Client: What surface does my binder cover on its target, a DUF6979 family protein from Citrobacter?

Target: MGNYEKAALLAHRIIVDNHKDPTDAWADAIFALSDSPAVRNKVCPKVTFIALAESGFLQGVDSRASTRKVGILWKRAQEAAQYILLNPDATHDELCESLGYWDRQGSFKLIMTLSKYGVLQQPA

Starting binder: SPPTAASFRRFEERLRAASPDEFRRLLQDDEIQRHIRAAEALVRAAEGDEDVYDEETDAALGFLGPVDLFLAQQ

Consultant: It covers helices and loops around target residues Lys42 to Lys46, Arg68 to Arg76 and Cys96 to Gln105, where positive charges mix with hydrophobic side chains. The binder's fourth helix supplies much of the contact. All structures and binding effects here are computed, not measured, and may be mistaken.

Client: Each design mutates the parent sequence, the best binder so far. Would Gly65Met be worth keeping?

Consultant: No, predicted binding declines sharply. Binder Gly65, in helix 4, grazes target Arg76, Gly100, Tyr101 and Trp102. With methionine, no reliable complex emerges. Glycine has no side chain, so the helix probably lies too close to the target to fit one.

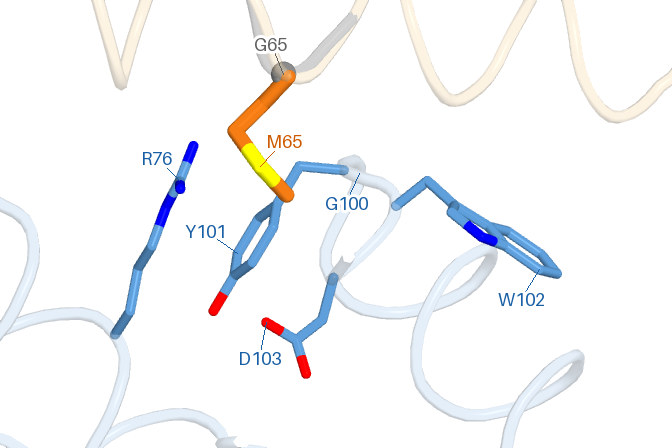
Gly65Met overlaid on the parent pose near target Arg76 and Gly100 to Asp103, with old side chains gray, new ones orange and target residues blue. Throughout, dashed lines are the polar contacts of just the one model drawn; the text goes by what most predictions agree on, which may be fewer bonds.

Client: Suppose Gly48Phe+Asp58Met+Gly65Leu were present. Would the binder be poorer?

Consultant: Yes, far poorer in the prediction, with no dependable placement. In the parent, Gly48 in helix 3 skims target Asn41 to Val43, while Asp58 rests against target Gly71 and Ile72 and hydrogen-bonds to the Ile72 backbone. Methionine cannot supply that bond, though filling position 65 might alone explain the loss.

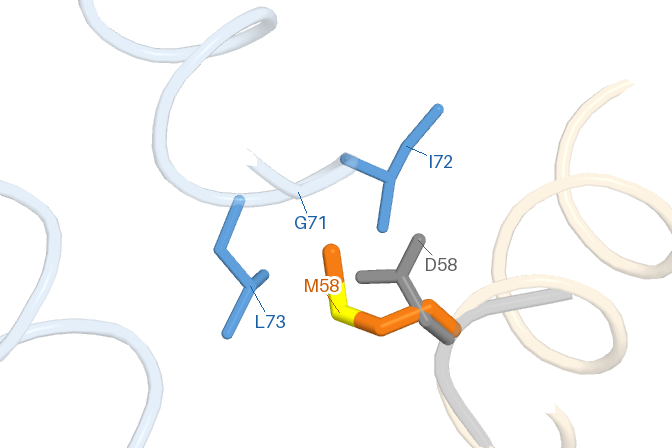
Asp58Met overlaid on the parent pose beside target Gly71, Ile72 and Leu73.

Client: Rank Gln73His against the parent. Which binds more strongly?

Consultant: The parent, by a wide predicted margin. Binder Gln73, near the chain's end, only brushes target Glu97, yet the histidine variant has no trustworthy pose. So light a contact doesn't explain the result.

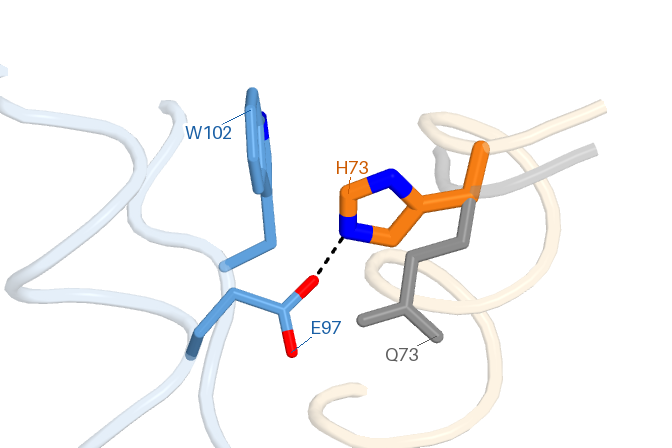
Gln73His near target Glu97 and Trp102.

Client: Would Arg14Glu be worth adopting?

Consultant: Yes, predicted binding improves greatly, and this becomes the parent sequence. Neither residue at this helix 1 position holds a lasting contact with the target. Extra negative charge may suit the positively charged site, or the binder's fold may benefit, but the contacts don't settle it.

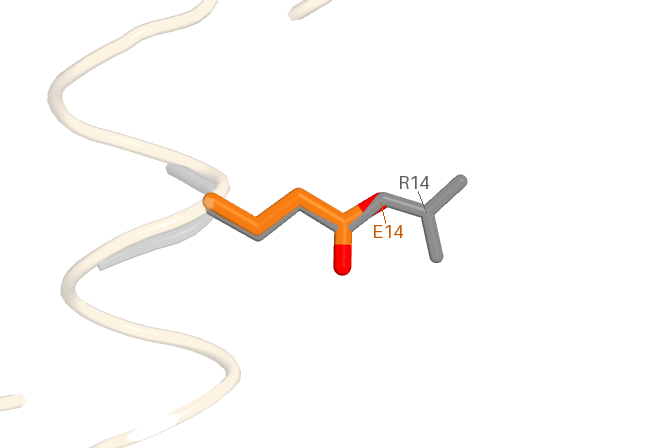
Arg14Glu, with no target residue close enough to draw.

Client: Would Ala46Phe+Gly62Leu+Leu69Arg make it a poorer binder?

Consultant: Yes, a much poorer one, by prediction, and its placement becomes uncertain. In the parent, Ala46 grazes target Val43, Gly62 grazes target Ile72 and Arg76, and Leu69 nestles against target Cys96, Glu97, Gly100 and Tyr101. Added bulk or a partly buried charge could each be responsible.

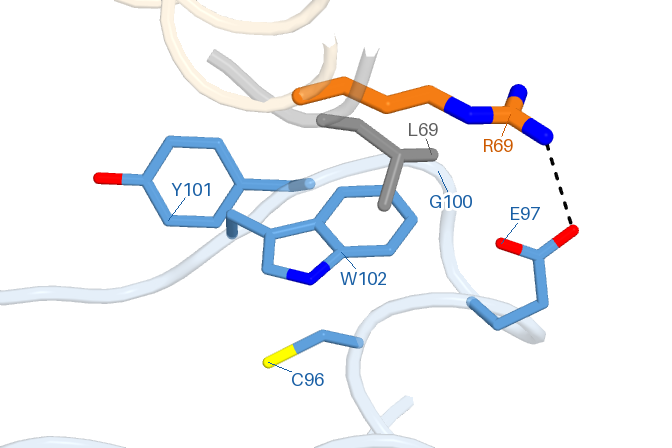
Leu69Arg beside target Cys96, Glu97 and Gly100 to Trp102.

Client: How does Arg16Lys+Ala46Met+Leu61Val rank against the parent?

Consultant: The parent is predicted to bind more strongly. Lys16 loses arginine's hydrogen bond to the target Gly100 backbone. The shorter Val61 keeps target Ile72 but loses Leu73 and a backbone hydrogen bond to Arg76. Binder Glu47 also loses its backbone bond to target Val43. Met46 now leans on that valine, and binder Gly65 and Leu69 engage target Trp102, but these gains apparently fall short.

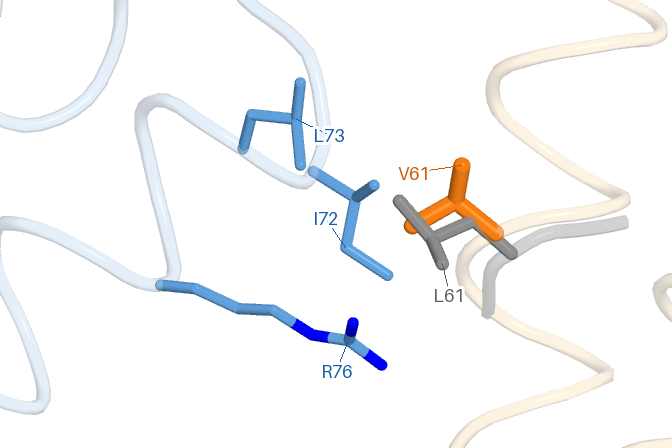
Leu61Val beside target Ile72, Leu73 and Arg76.

Client: Is Leu69Arg worth keeping on its own?

Consultant: No, modelled binding falls steeply, with no credible pose. This isolates the leucine's role. Although target Glu97 offers an opposite charge nearby, the patch formed with Cys96, Gly100 and Tyr101 seems to need a compact hydrophobic partner.

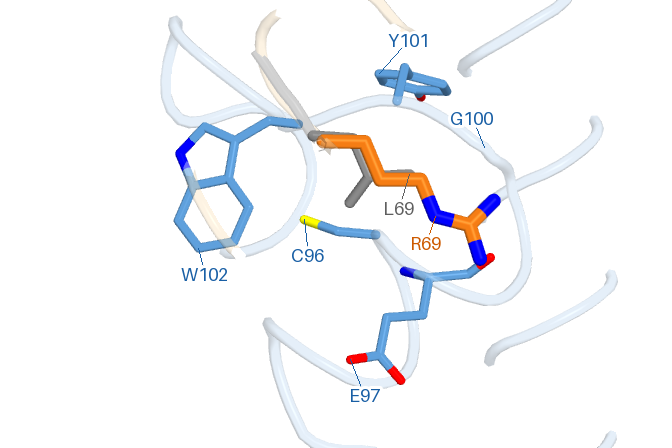
Leu69Arg overlaid on the parent pose near target Cys96, Glu97 and Gly100 to Trp102.

Client: Suppose Gly65Phe were present. Would binding suffer?

Consultant: Yes, severely, the prediction says. An aromatic ring might seem a match for target Tyr101 and Trp102, but glycine's light contact gives way to no settled complex at all. As with methionine, there is probably no room.

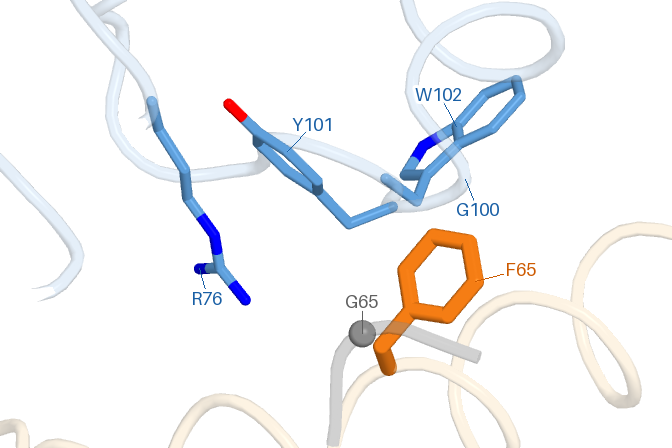
Gly65Phe near target Arg76 and Gly100 to Trp102.

Client: Which binds more strongly, Ala46Arg+Glu50Met+Leu61Phe or the parent?

Consultant: The parent, by a large computed margin. Met50, in the binder's loop, touches target Lys46 but forfeits glutamate's salt bridges to Lys46 and Arg68. Phe61 trades target Ile72 for Cys44, and Arg46 merely skims target Val43, as alanine does. Binder Tyr53 also shifts from target Leu73 to Lys69. The lost charge pairing is a plausible cause, though not an isolated one.

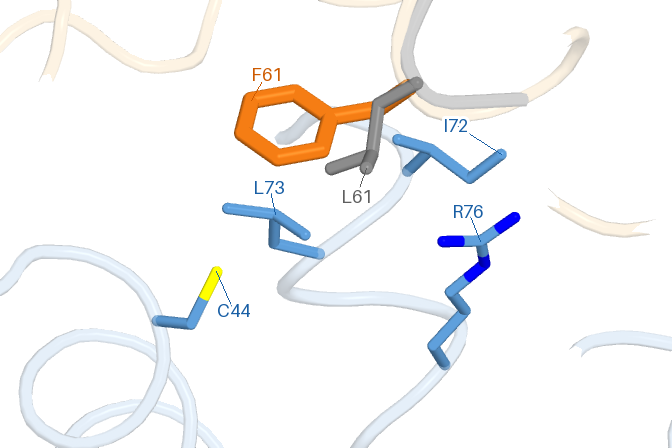
Leu61Phe among target Cys44, Ile72, Leu73 and Arg76.

Client: If Gly48Glu were adopted, would it help?

Consultant: No, predicted binding declines. Glycine brushes target Asn41 and Val43, whereas glutamate brushes only Asn41 and gains no salt bridge. That small difference leaves the decline largely unexplained.

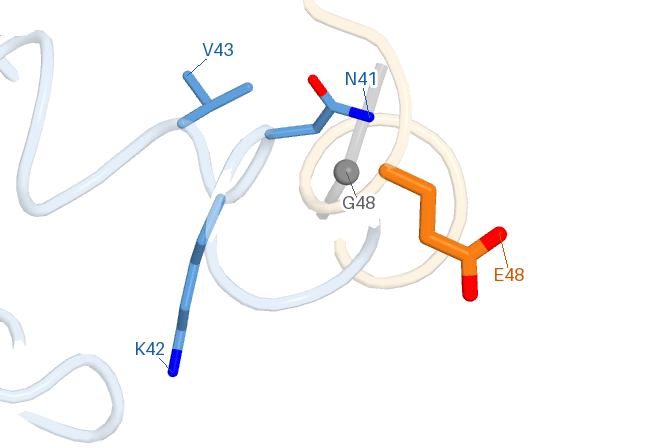
Gly48Glu near target Asn41, Lys42 and Val43.

Client: Would Asp58Val+Leu64Ile+Leu69Gln leave the binder poorer?

Consultant: Yes, far poorer as modelled, with no convincing docking. Valine cannot make Asp58's side-chain hydrogen bonds, and glutamine puts a polar group where Leu69 meets target Cys96 and Tyr101. Leu64 only grazes target Arg104. All three lie in helix 4, and their effects can't be separated.

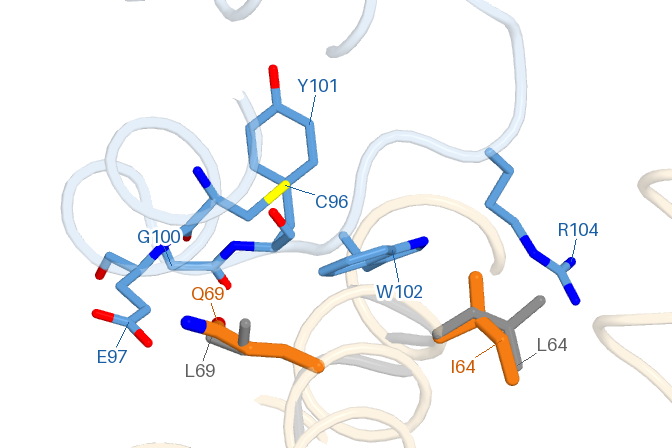
Leu69Gln and Leu64Ile overlaid on the parent pose near target Cys96, Glu97, Trp102 and Arg104.

Client: Rank Gly48Leu+Glu50Ala+Leu69Tyr against the parent.

Consultant: The parent is expected to bind far more strongly, and the variant finds no reliable pose. Alanine removes the charge that pairs with target Lys46 and Arg68, tyrosine may be too large for Leu69's patch, and Leu48 adds bulk beside target Asn41. Any could contribute.

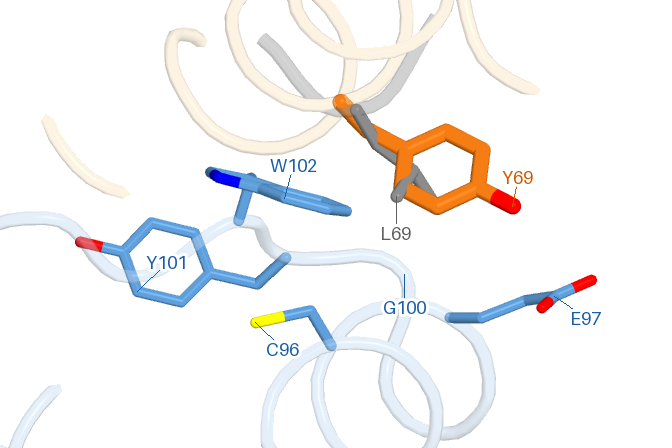
Leu69Tyr beside target Cys96, Glu97 and Gly100 to Trp102.

Client: Would Gly48Glu+Val52Gly+Glu56Leu be worth keeping?

Consultant: Yes, predicted binding improves, making this the new parent sequence. None of the three new residues contacts the target consistently. Instead, binder Glu47 settles against target Val43 and hydrogen-bonds to the backbones of Val43 and Cys44. Binder Arg16 no longer sits close to the like-charged target Arg76, while binder Glu50 and Leu61 lose contact with target Val43 and Leu73, respectively. Since Gly48Glu alone is unfavorable, the other mutations or the combination presumably help the binder reseat.

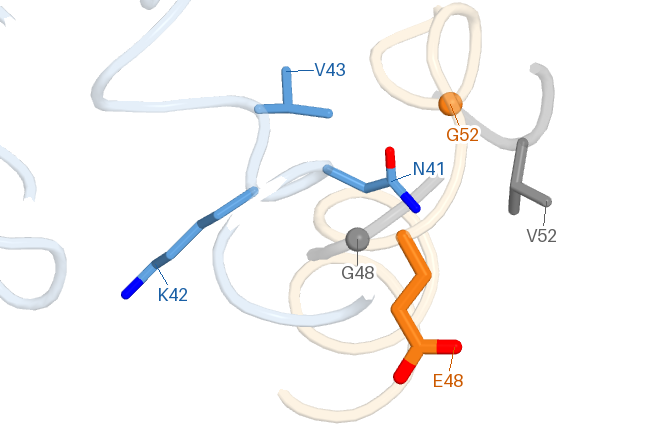
Gly48Glu and Val52Gly, with target Asn41, Lys42 and Val43.

Client: Suppose Arg44Glu+Glu48Phe+Gly65Asn were present. Is the binder poorer?

Consultant: Yes, predicted binding drops heavily and no clear pose remains. Binder Arg44 and Glu48 have no regular target partner in the parent, so suspicion falls on position 65, where even asparagine may crowd target Gly100 and its neighbors. This design doesn't isolate that effect.

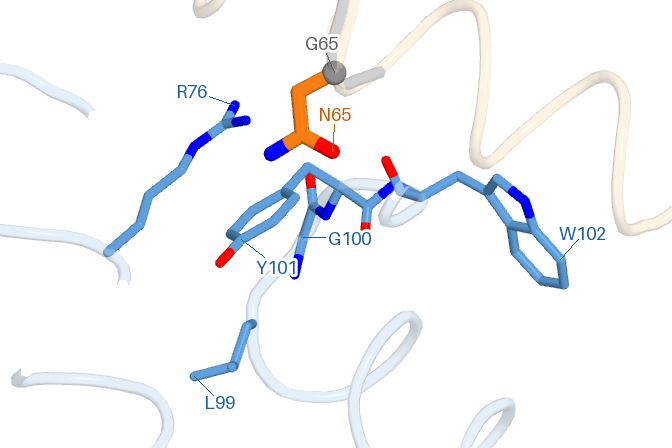
Gly65Asn overlaid on the parent pose near target Arg76 and Leu99 to Trp102.

Client: Which is stronger, Val43Leu+Ala46Val+Asp54Ser or the parent?

Consultant: Neither; they look equivalent in the prediction, so the parent stays. Binder position 43 swaps a glancing contact with target Gln105 for one with Arg104, Val46 still skims target Val43, and Ser54 loses a faint touch on target Lys69. Binder Glu47 loses its backbone-directed bonds, perhaps offset by binder Glu48 meeting target Ala38 and Asn41, and binder Glu50 regaining target Val43.

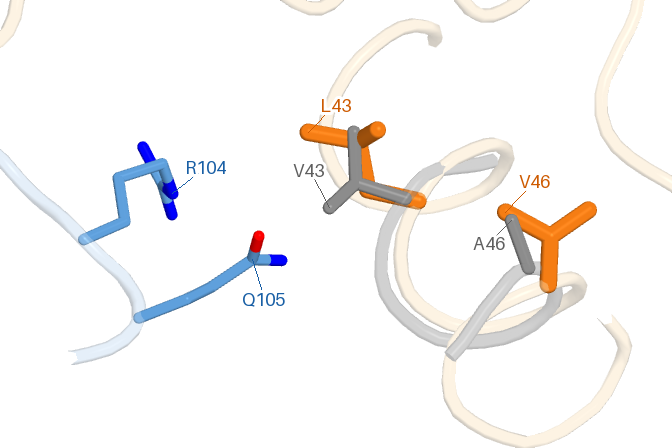
Val43Leu and Ala46Val, with target Arg104 and Gln105.

Client: Is Arg16Gln+Glu47Ala+Gly65Arg worth adopting?

Consultant: No, computed binding declines greatly, without a dependable complex. Alanine cannot make Glu47's hydrogen bonds to target Val43, Cys44 and Gln105, and glutamine may not reach target Gly100 as Arg16 does. Arginine also fills the tight position 65, so the cost of those bonds stays unknown.

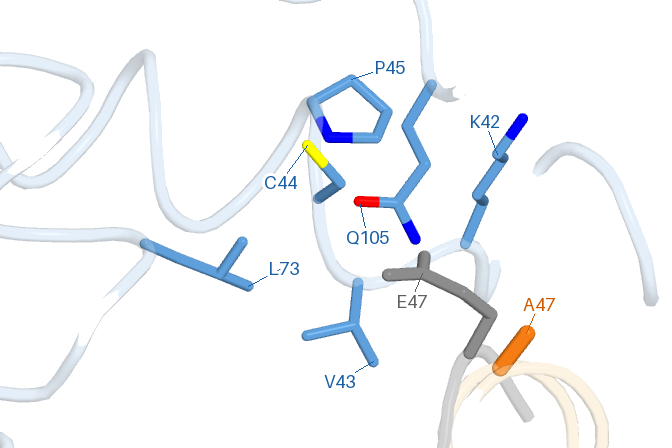
Glu47Ala overlaid on the parent pose near target Lys42 to Pro45, Leu73 and Gln105.

Client: Would Glu50Ala alone make the binder poorer?

Consultant: Yes, much poorer by prediction. The salt bridge to target Lys46 disappears, leaving alanine just brushing target Val43. Binder Glu47 loosens against target Val43 and Cys44, and binder Tyr53 loses its hydrogen bond to target Gln105, although binder Leu61 regains target Leu73. The charge pair seems to anchor the whole loop.

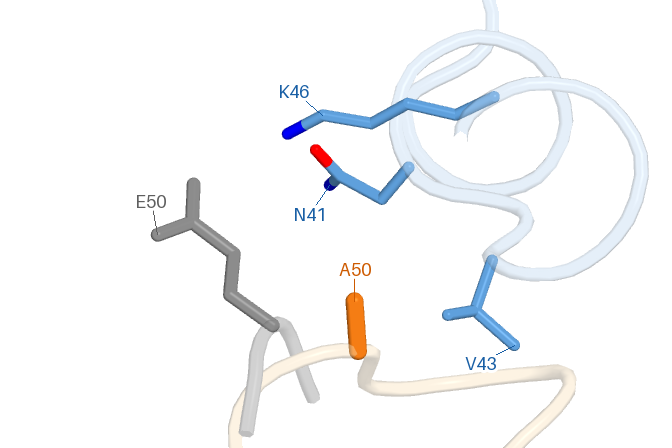
Glu50Ala near target Asn41, Val43 and Lys46.

Client: Rank Leu61Ala+Gly62Ala+Leu64Phe against the parent.

Consultant: The parent is predicted to be far stronger, and the variant can't be placed reliably. Ala61 shortens the side chain that lies against target Ile72 and Arg76, Ala62 adds a methyl where glycine skims those residues, and Phe64 adds bulk near target Arg104. A cavity, crowding or both could be responsible.

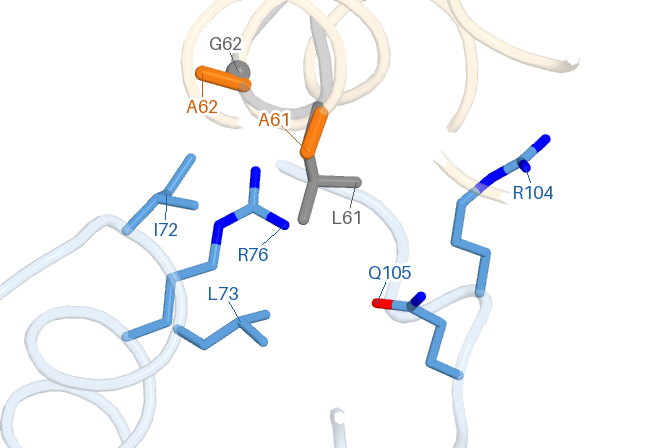
Leu61Ala and Gly62Ala overlaid on the parent pose near target Ile72, Leu73 and Arg76.

Client: Would Leu61Asp+Gly62Glu+Asp68Tyr be worth keeping?

Consultant: No, expected binding falls sharply, and no firm pose emerges. Two acids might seem to suit target Arg76, but they also face hydrophobic Ile72. Tyrosine removes the charge behind binder Asp68's salt bridge to target Arg104. The blame can't be divided.

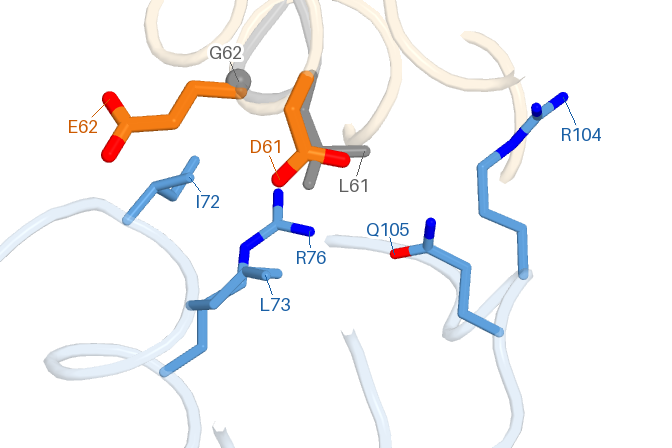
Leu61Asp and Gly62Glu overlaid on the parent pose near target Ile72, Leu73 and Arg76.

Client: Which design is best overall?

Consultant: The one carrying Arg14Glu+Gly48Glu+Val52Gly+Glu56Leu. It is predicted to bind far better than the start, with a confidently modelled interface, although none of those residues holds a persistent target contact.

Final binder: SPPTAASFRRFEEELRAASPDEFRRLLQDDEIQRHIRAAEALVRAAEEDEDGYDELTDAALGFLGPVDLFLAQQ

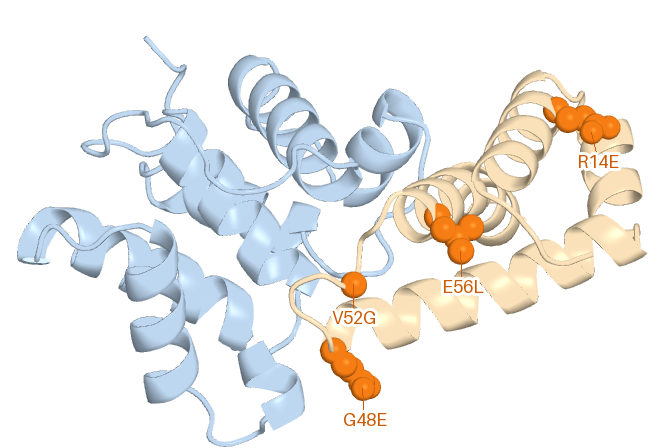
The final complex, with the target pale blue, the binder pale orange and side chains that differ from the start as orange spheres.

Client: So what does this target want from a binder?

Consultant: The predictions favor acids facing its positive charges: binder Glu50 at target Lys46, and binder Glu40 and Asp68 at target Arg104. They favor leucines at binder 61, against target Ile72 and Arg76, and at 69, against target Cys96, Gly100 and Tyr101, with glycine at 65 allowing a close approach. Binder Arg16, Glu47 and Asp58 hydrogen-bond to the target's backbone, while binder Tyr53 covers target Val43 and Leu73.

Single mutations give the clearest support for Glu50, Gly65, Leu69 and, less explicably, Gln73, along with glutamate at 14, away from the interface. The other preferences rest on modelled contacts or combined mutations. The predictions argue against bulk at 65, arginine at 69 and removing the acid at 50, and they suggest caution in enlarging Gly62 or replacing Leu61.